# Fitting a minibinder to a bacterial protein-tyrosine-phosphatase

A tryptophan, flanked by serine and histidine, sits in a loop of our target, a protein-tyrosine-phosphatase from Gammaproteobacteria. Another loop holds two adjacent tyrosines.

Target sequence: MIKVLFVCLGNICRSPTAHAVLRSKVRDMGLQHAIQVDSAGTGSWHIGSPPDERSIQIAEKNGYDMSGIYARQICASDFEEFNYILAMDKENLLNIQKVKGYSESINLDYFLKFNSTSNTLDVPDPYYGKVDGFSNVLELIEETSDELLDHLKTKITSVG

Starting binder, 88 residues: QPKFRKGGGKNPYDRPQSEEEFYEFLDMLLFKLSRLRAEMAKVRAEIKEASKSKSKGAKKKVAELEEDLELLKIGERQVLRWLAELLQ

Here is the predicted structure of the unmutated complex.
Amino acid sequence: MIKVLFVCLGNICRSPTAHAVLRSKVRDMGLQHAIQVDSAGTGSWHIGSPPDERSIQIAEKNGYDMSGIYARQICASDFEEFNYILAMDKENLLNIQKVKGYSESINLDYFLKFNSTSNTLDVPDPYYGKVDGFSNVLELIEETSDELLDHLKTKITSVG
Amino acid sequence: QPKFRKGGGKNPYDRPQSEEEFYEFLDMLLFKLSRLRAEMAKVRAEIKEASKSKSKGAKKKVAELEEDLELLKIGERQVLRWLAELLQ
């Protein structure tokens, strides 16, 4: 069982979108029993909230169901549970390193490190953006999730 | 360590547990509101400028800008709702 955690600031736009996209791709490949996906935020102030209405609208238009995803804050037990902790941007990565229980042995990296064609490691925060900002973030997440899934498949010792 | 604060599973701004947390939430919401309103002002100005022309290209531009404005308004409405709940 491989467990992947996506982390952004509020867990309402970027990390829930990555959560829903990878979850959908894992399910489409029949790998839901080998790969589990979750998401969290570095901030606490959206805890219990569903994803941003605009993120839901764009994701659903593209076939991704965001139901059952609610904001939560990253915590010490996440470092013991998750094999991959993937930050959406540099500030997310730095803030994860400040969480109690973090150590350099933890597999923490940028989500976009898995995108072979990206020239940046930061997924833009679409919160203050326009229509193209939400669409571009989703496309970036889709591309990166395909490459991430290919990587995760090489780490599964058996399927089934 | 609980991943959810006491006092509100459905309202993330229900009762911060300290004065420090209250001002932290307030500052974040005011920053979001200021940024959203600045972007909305820019888009409204672009709509006004583009609307001076009646060409097909200008009408398409205005329609795209109006979609942008609608998304920003959704964001603004949510921040205002959170502020109202925090301050009551």

All structures and binding effects here are model predictions, not experimental findings. Each mutant is compared with the parent, the best design so far. The first parent has no reliably modelled position on the target.

## p.Lys32Leu and p.Glu67Arg

With p.Lys32Leu and p.Glu67Arg, predicted binding is weaker than the parent's. Helix 1 loses a positive charge and helix 2 has one charge reversed, but neither design docks convincingly, so contacts offer no explanation.

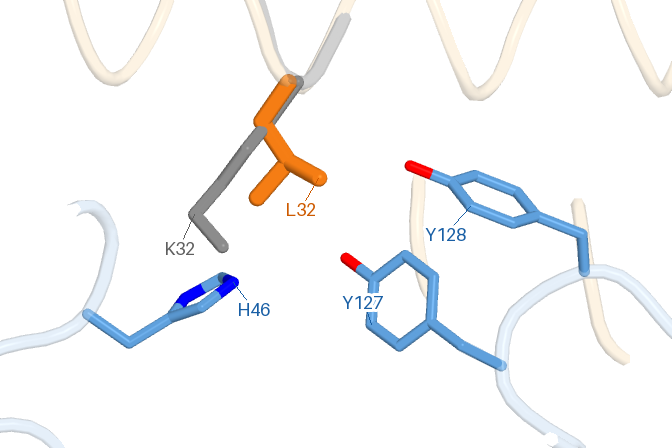
Binder p.Lys32Leu with target His46, Tyr127 and Tyr128; close-ups show old side chains gray, new ones orange and target residues blue. Each close-up shows one of several predicted models, with close polar atoms joined by dashes; the description keeps to bonds found in a majority of the models.

## p.Gly75Ser

The prediction for p.Gly75Ser is unfavorable. Helix 2 gains a small polar side chain, and the binder's placement remains uncertain.

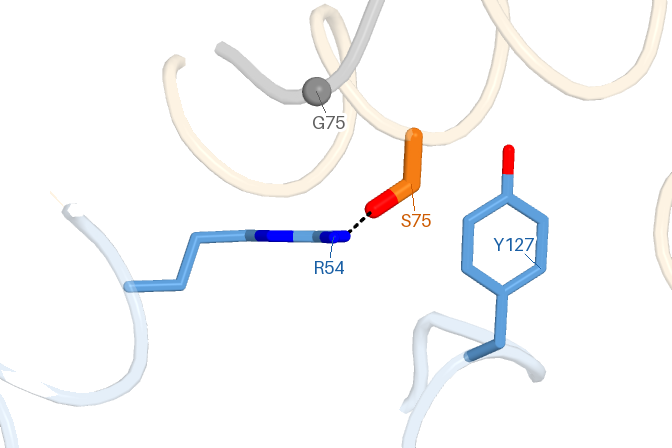
Binder p.Gly75Ser with target Arg54 and Tyr127.

## p.Gly75Tyr

Carrying p.Gly75Tyr, the modelled complex appears less stable. A large ring settles the binder no more than serine does, so the original parent stays.

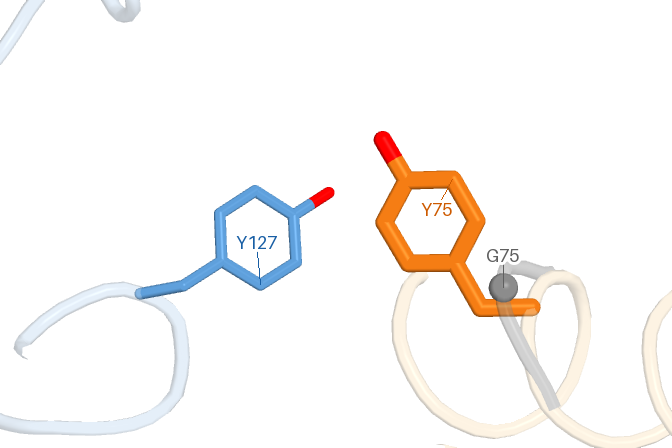
Binder p.Gly75Tyr with target Tyr127.

## p.Lys32Met and p.Gly75Gln

If p.Lys32Met and p.Gly75Gln are made, the binder is expected to bind worse. There is still no trustworthy pose, and this mutant alone cannot separate the two effects.

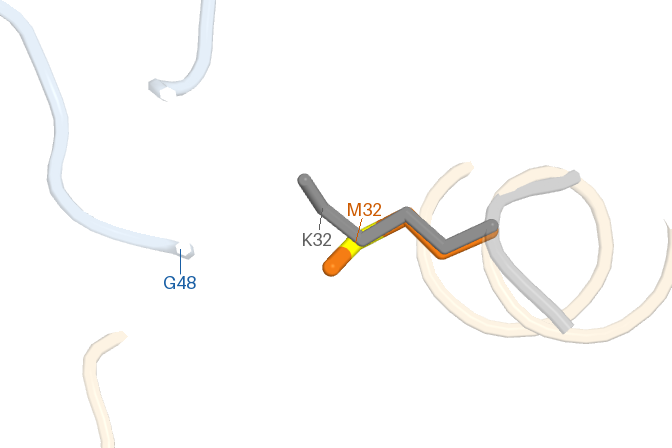
Binder p.Lys32Met with target Gly48.

## p.Lys32Met

With p.Lys32Met alone, predicted binding is stronger, making this the new parent. A clear pose emerges, with binder Met32 against target His46 and Tyr127. A flexible, uncharged chain probably suits these rings better than lysine does. The comparison also implicates Gln75 in the previous mutant's setback.

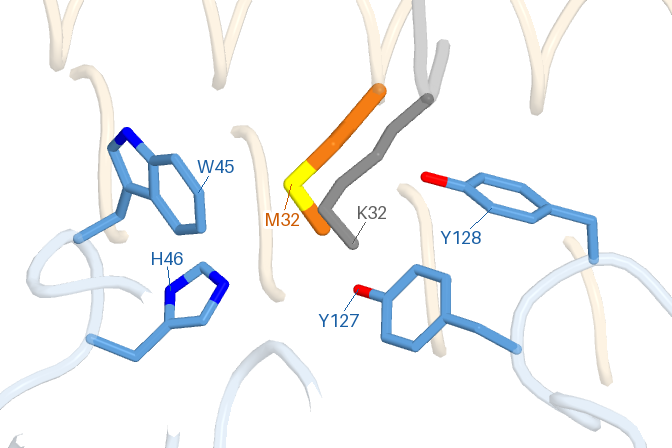
Binder p.Lys32Met with target Trp45, His46, Tyr127 and Tyr128.

## p.Arg35Lys and p.Gln78Lys

The prediction for p.Arg35Lys with p.Gln78Lys is strongly unfavorable. In the parent, Arg35 of helix 1 rests on target Tyr128, and Gln78 of helix 2 grazes target Tyr127. The mutant has no dependable pose. Lysine lacks arginine's flat, ring-stacking end, though either mutation could be responsible.

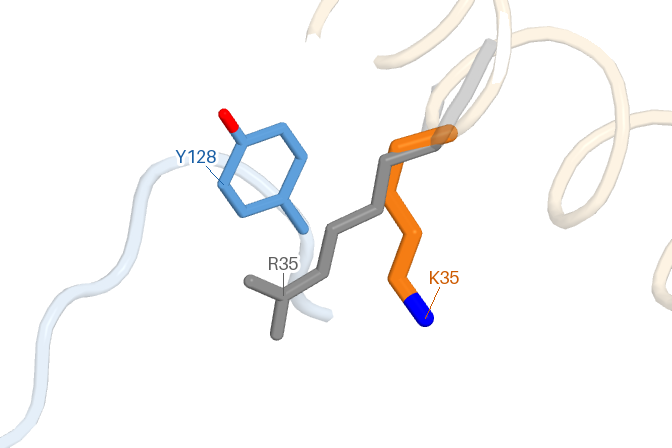
Binder p.Arg35Lys with target Tyr128.

## p.Glu39Asp and p.Arg81Glu

Carrying p.Glu39Asp and p.Arg81Glu, the modelled complex appears much less stable. Binder Glu39 brushes target Tyr128 in the parent, and binder Arg81 brushes target Glu53. The mutant's placement is uncertain. An acid facing Glu53 may be repelled, but that effect is not isolated.

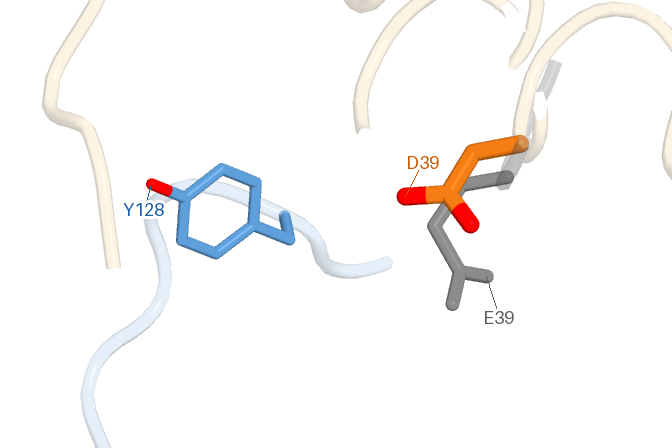
Binder p.Glu39Asp with target Tyr128.

## p.Pro16Phe and p.Met32Lys

If p.Pro16Phe and p.Met32Lys are made, expected binding is worse and the pose becomes unreliable. The binder's loop residue Pro16 has no lasting target contact, so losing methionine's packing on target His46 and Tyr127 is the likelier cause.

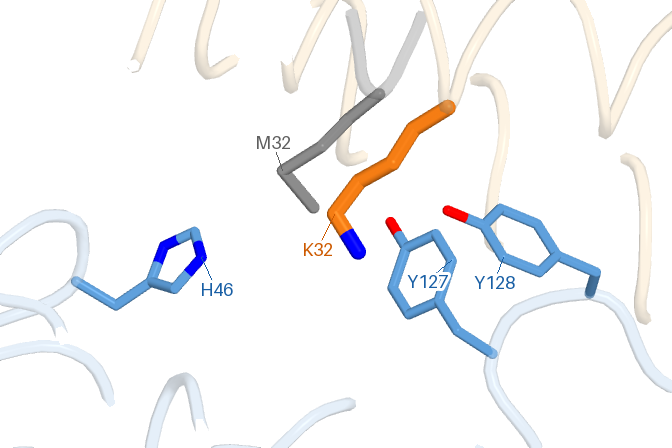
Binder p.Met32Lys with target His46, Tyr127 and Tyr128.

## p.Glu21Arg and p.Glu67Asp

With p.Glu21Arg and p.Glu67Asp, predicted binding is far weaker. The parent's Glu21 and Glu67 only skim target Ser44 and Val131, respectively. Such light contacts do not explain why the mutant loses its defined pose.

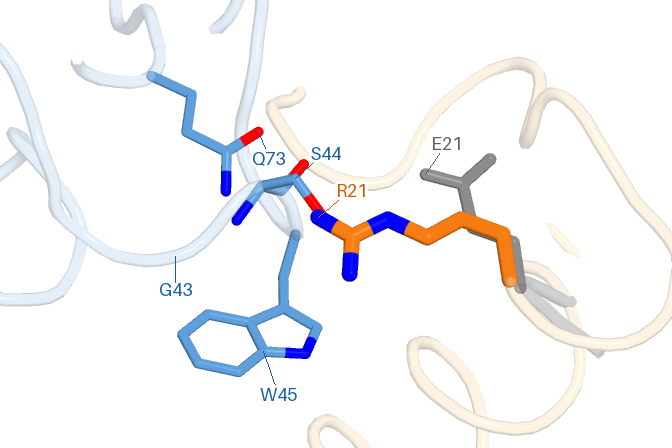
Binder p.Glu21Arg with target Gly43, Ser44, Trp45 and Gln73.

## p.Leu29Val

The prediction for p.Leu29Val is unfavorable. Leucine in helix 1 just reaches target His46, while the shorter valine keeps no steady contact. Binder Trp82 also leaves target Ser49. Reach may matter here, as may valine's poorer fit in helices.

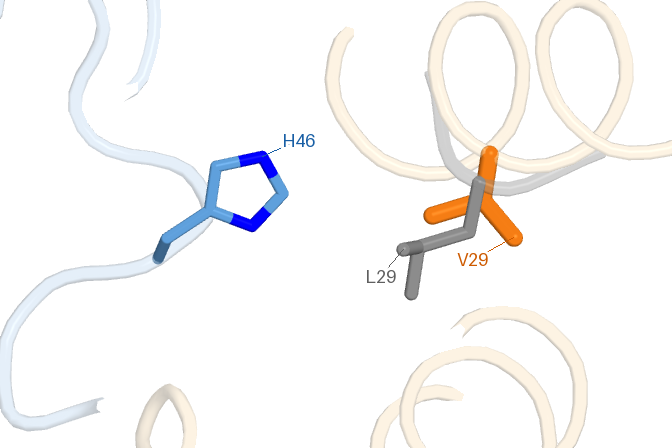
Binder p.Leu29Val with target His46.

## p.Ile74Gln and p.Gly75Glu

Carrying p.Ile74Gln and p.Gly75Glu, the modelled complex appears much less stable and has no clear pose. The parent's Ile74 lies against target Glu53 and Arg54, and its Gly75 backbone hydrogen-bonds to target Tyr127. Lost hydrophobic packing or crowding could each contribute. The p.Lys32Met design remains the parent.

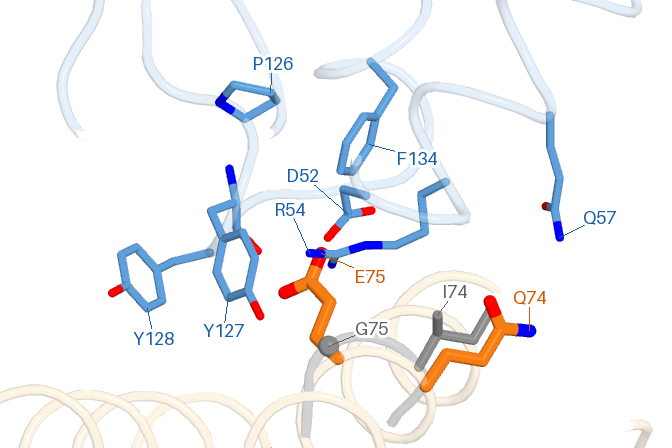
Binder p.Ile74Gln and p.Gly75Glu with target Arg54, Gln57, Tyr127 and Tyr128.

## p.Glu21Arg and p.Leu71Phe

If p.Glu21Arg and p.Leu71Phe are made, the binder is expected to bind better, and both carry forward. Binder Arg21 hydrogen-bonds to target Ser44, which glutamate only skims. In helix 2, Phe71 keeps leucine's packing on target Arg54, Val131 and Phe134 and adds Ile58, though the backbone hydrogen bond to Arg54 goes. The larger ring plausibly fills this mostly hydrophobic patch, but neither mutation is tested alone.

The pose shifts too. Binder Pro12 meets target Trp45, while binder Met32, Leu72 and Trp82 leave target His46, Tyr128 and Ile12, respectively.

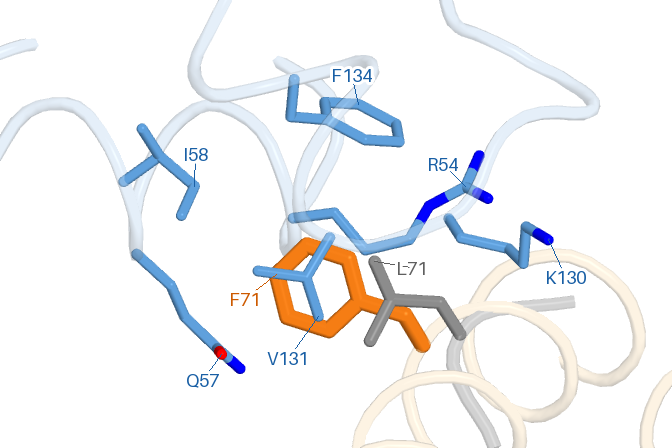
Binder p.Leu71Phe with target Arg54, Ile58, Val131 and Phe134.

## p.Leu29Tyr and p.Glu64Lys

With p.Leu29Tyr and p.Glu64Lys, predicted binding is stronger, giving a new parent. Neither old residue holds a steady contact. Binder Tyr29 now packs against target Trp45 and His46 and hydrogen-bonds to the Trp45 backbone, consistent with reach mattering here. Binder Lys64, in helix 2, forms a salt bridge with target Asp132. Either or both may bring the gain.

Binder Met32 regains target His46, Trp82 regains Ile12, and Phe71 restores the backbone bond to Arg54. Binder Pro12 and Tyr13 release target Trp45.

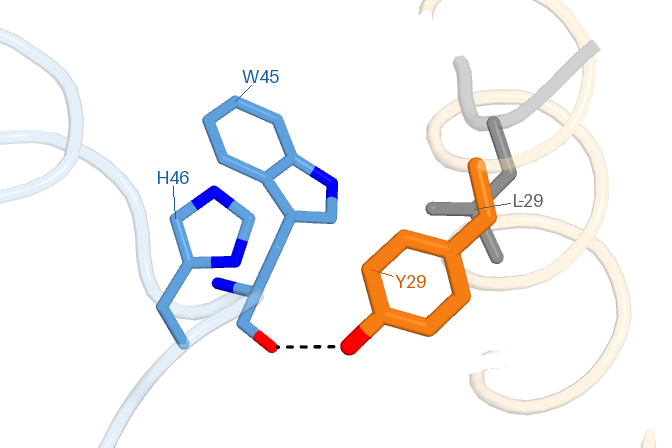
Binder p.Leu29Tyr with target Trp45 and His46.

## p.Gly75Asn

The prediction for p.Gly75Asn is unfavorable. Glycine's backbone bond to target Tyr127 gives way to a different pose, where binder Asn75 hydrogen-bonds to target Ser44 and contacts Trp45. The parent's arrangement may leave little room for a side chain.

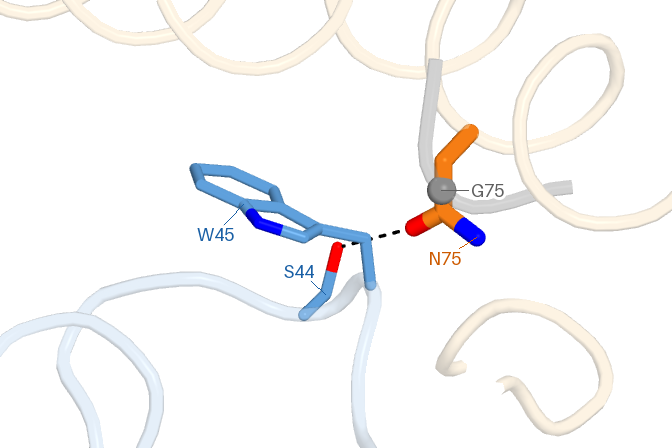
Binder p.Gly75Asn with target Ser44 and Trp45.

## p.Asp14Ala and p.Gly75Ser

Carrying p.Asp14Ala and p.Gly75Ser, the modelled complex appears far less stable. Yet binder Ala14, replacing a loop residue with no steady contact, touches target Trp45 and His46 and makes a backbone-to-backbone hydrogen bond with Ile47. Binder Ser75 keeps the backbone bond to target Tyr127, packs against it, and adds hydrogen bonds to its backbone and to Arg54. Binder Glu46 pairs with target Lys130. These gains leave the result unexplained: more contacts need not mean a better design.

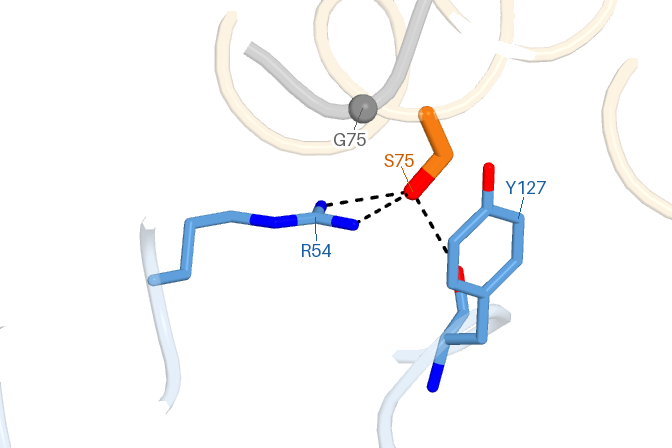
Binder p.Gly75Ser with target Arg54 and Tyr127.

## p.Glu39Ser

If p.Glu39Ser is made, expected binding is better, and this becomes the parent. Where glutamate grazes target Tyr128, serine hydrogen-bonds to its backbone. A short, neutral hydroxyl probably fits there better than an acid. Binder Glu46 gains a salt bridge with target Lys130, although binder Phe71 and Gly75 lose their backbone bonds to target Arg54 and Tyr127.

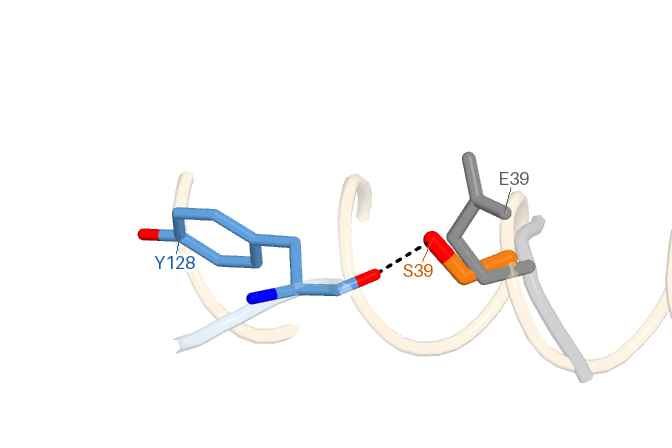
Binder p.Glu39Ser with target Tyr128.

## p.Met28Ile

With p.Met28Ile, predicted binding is about as strong as the parent's, and Met28 stays. Both hydrophobic side chains pack from helix 1 onto target Trp45, suggesting some tolerance of shape. Binder Asp14 replaces Tyr13 against target Ile47, and binder Glu24 gains a hydrogen bond to Trp45.

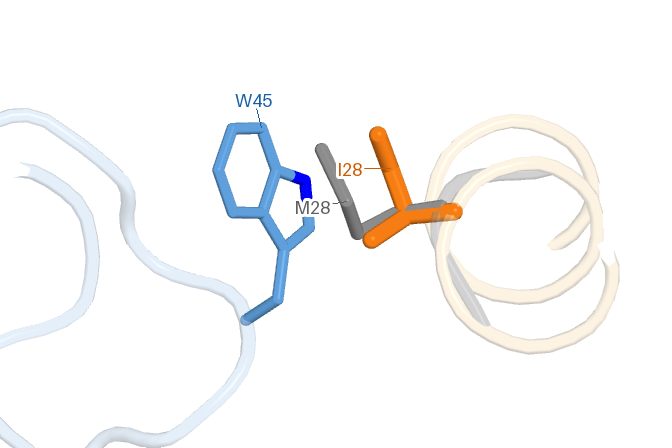
Binder p.Met28Ile with target Trp45.

## p.Phe31Arg

The prediction for p.Phe31Arg is essentially no effect, so the parent stays. Phenylalanine in helix 1 scarcely meets target Tyr128, and arginine makes no lasting contact. This position seems peripheral.

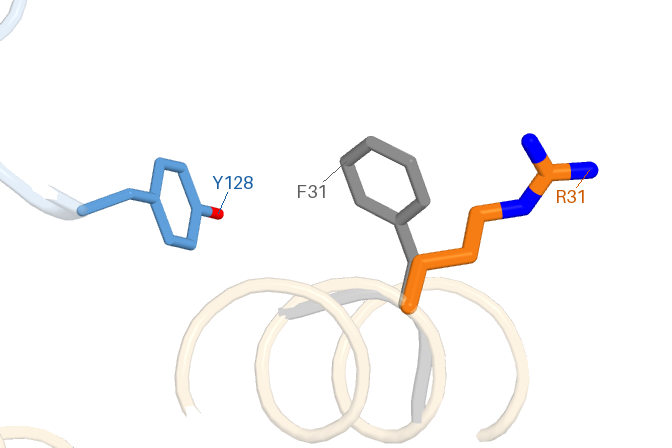
Binder p.Phe31Arg with target Tyr128.

## The resulting design

The best design carries p.Glu21Arg, p.Leu29Tyr, p.Lys32Met, p.Glu39Ser, p.Glu64Lys and p.Leu71Phe. It is predicted to bind far better than the start, with a confidently modelled interface.

Final sequence: QPKFRKGGGKNPYDRPQSEERFYEFLDMYLFMLSRLRASMAKVRAEIKEASKSKSKGAKKKVAKLEEDLEFLKIGERQVLRWLAELLQ

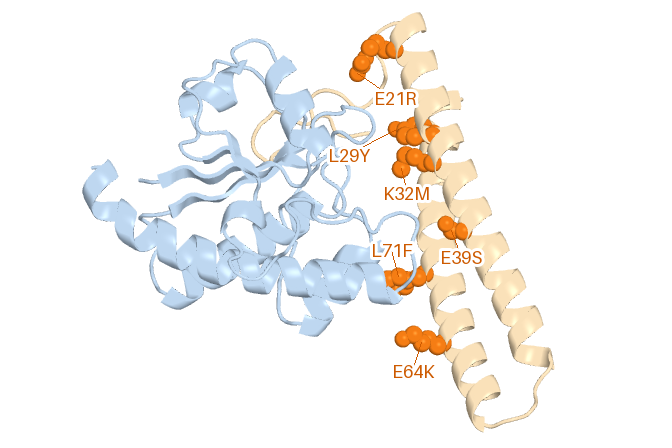
The final complex, with the target pale blue, the binder pale orange and side chains differing from the start as orange spheres.

## What this target wants

The predictions favor hydrophobic cover for the target's aromatic loops. Binder Phe25, Met28 and Tyr29 surround target Trp45, while Met32 spans His46, Tyr127 and Tyr128, supported by Arg35 and Leu36 at the tyrosines. Methionine at binder position 32 and serine at 39, beside the target's Tyr128 backbone, have the clearest support because each improves the prediction alone.

In helix 2, the favored design sets Phe71 against target Arg54, Ile58, Val131 and Phe134, and Ile74 against Glu53 and Arg54. Its polar contacts include binder Arg21 with target Ser44, Lys64 with Asp132, and Glu46 with Lys130. Arg21, Tyr29, Lys64 and Phe71 arrive in pairs, so their individual worth is uncertain.

The predictions argue against lysine at binder position 32, valine at 29, and replacing Gly75: every mutant with a side chain there fares worse, whether it is changed alone or with a partner.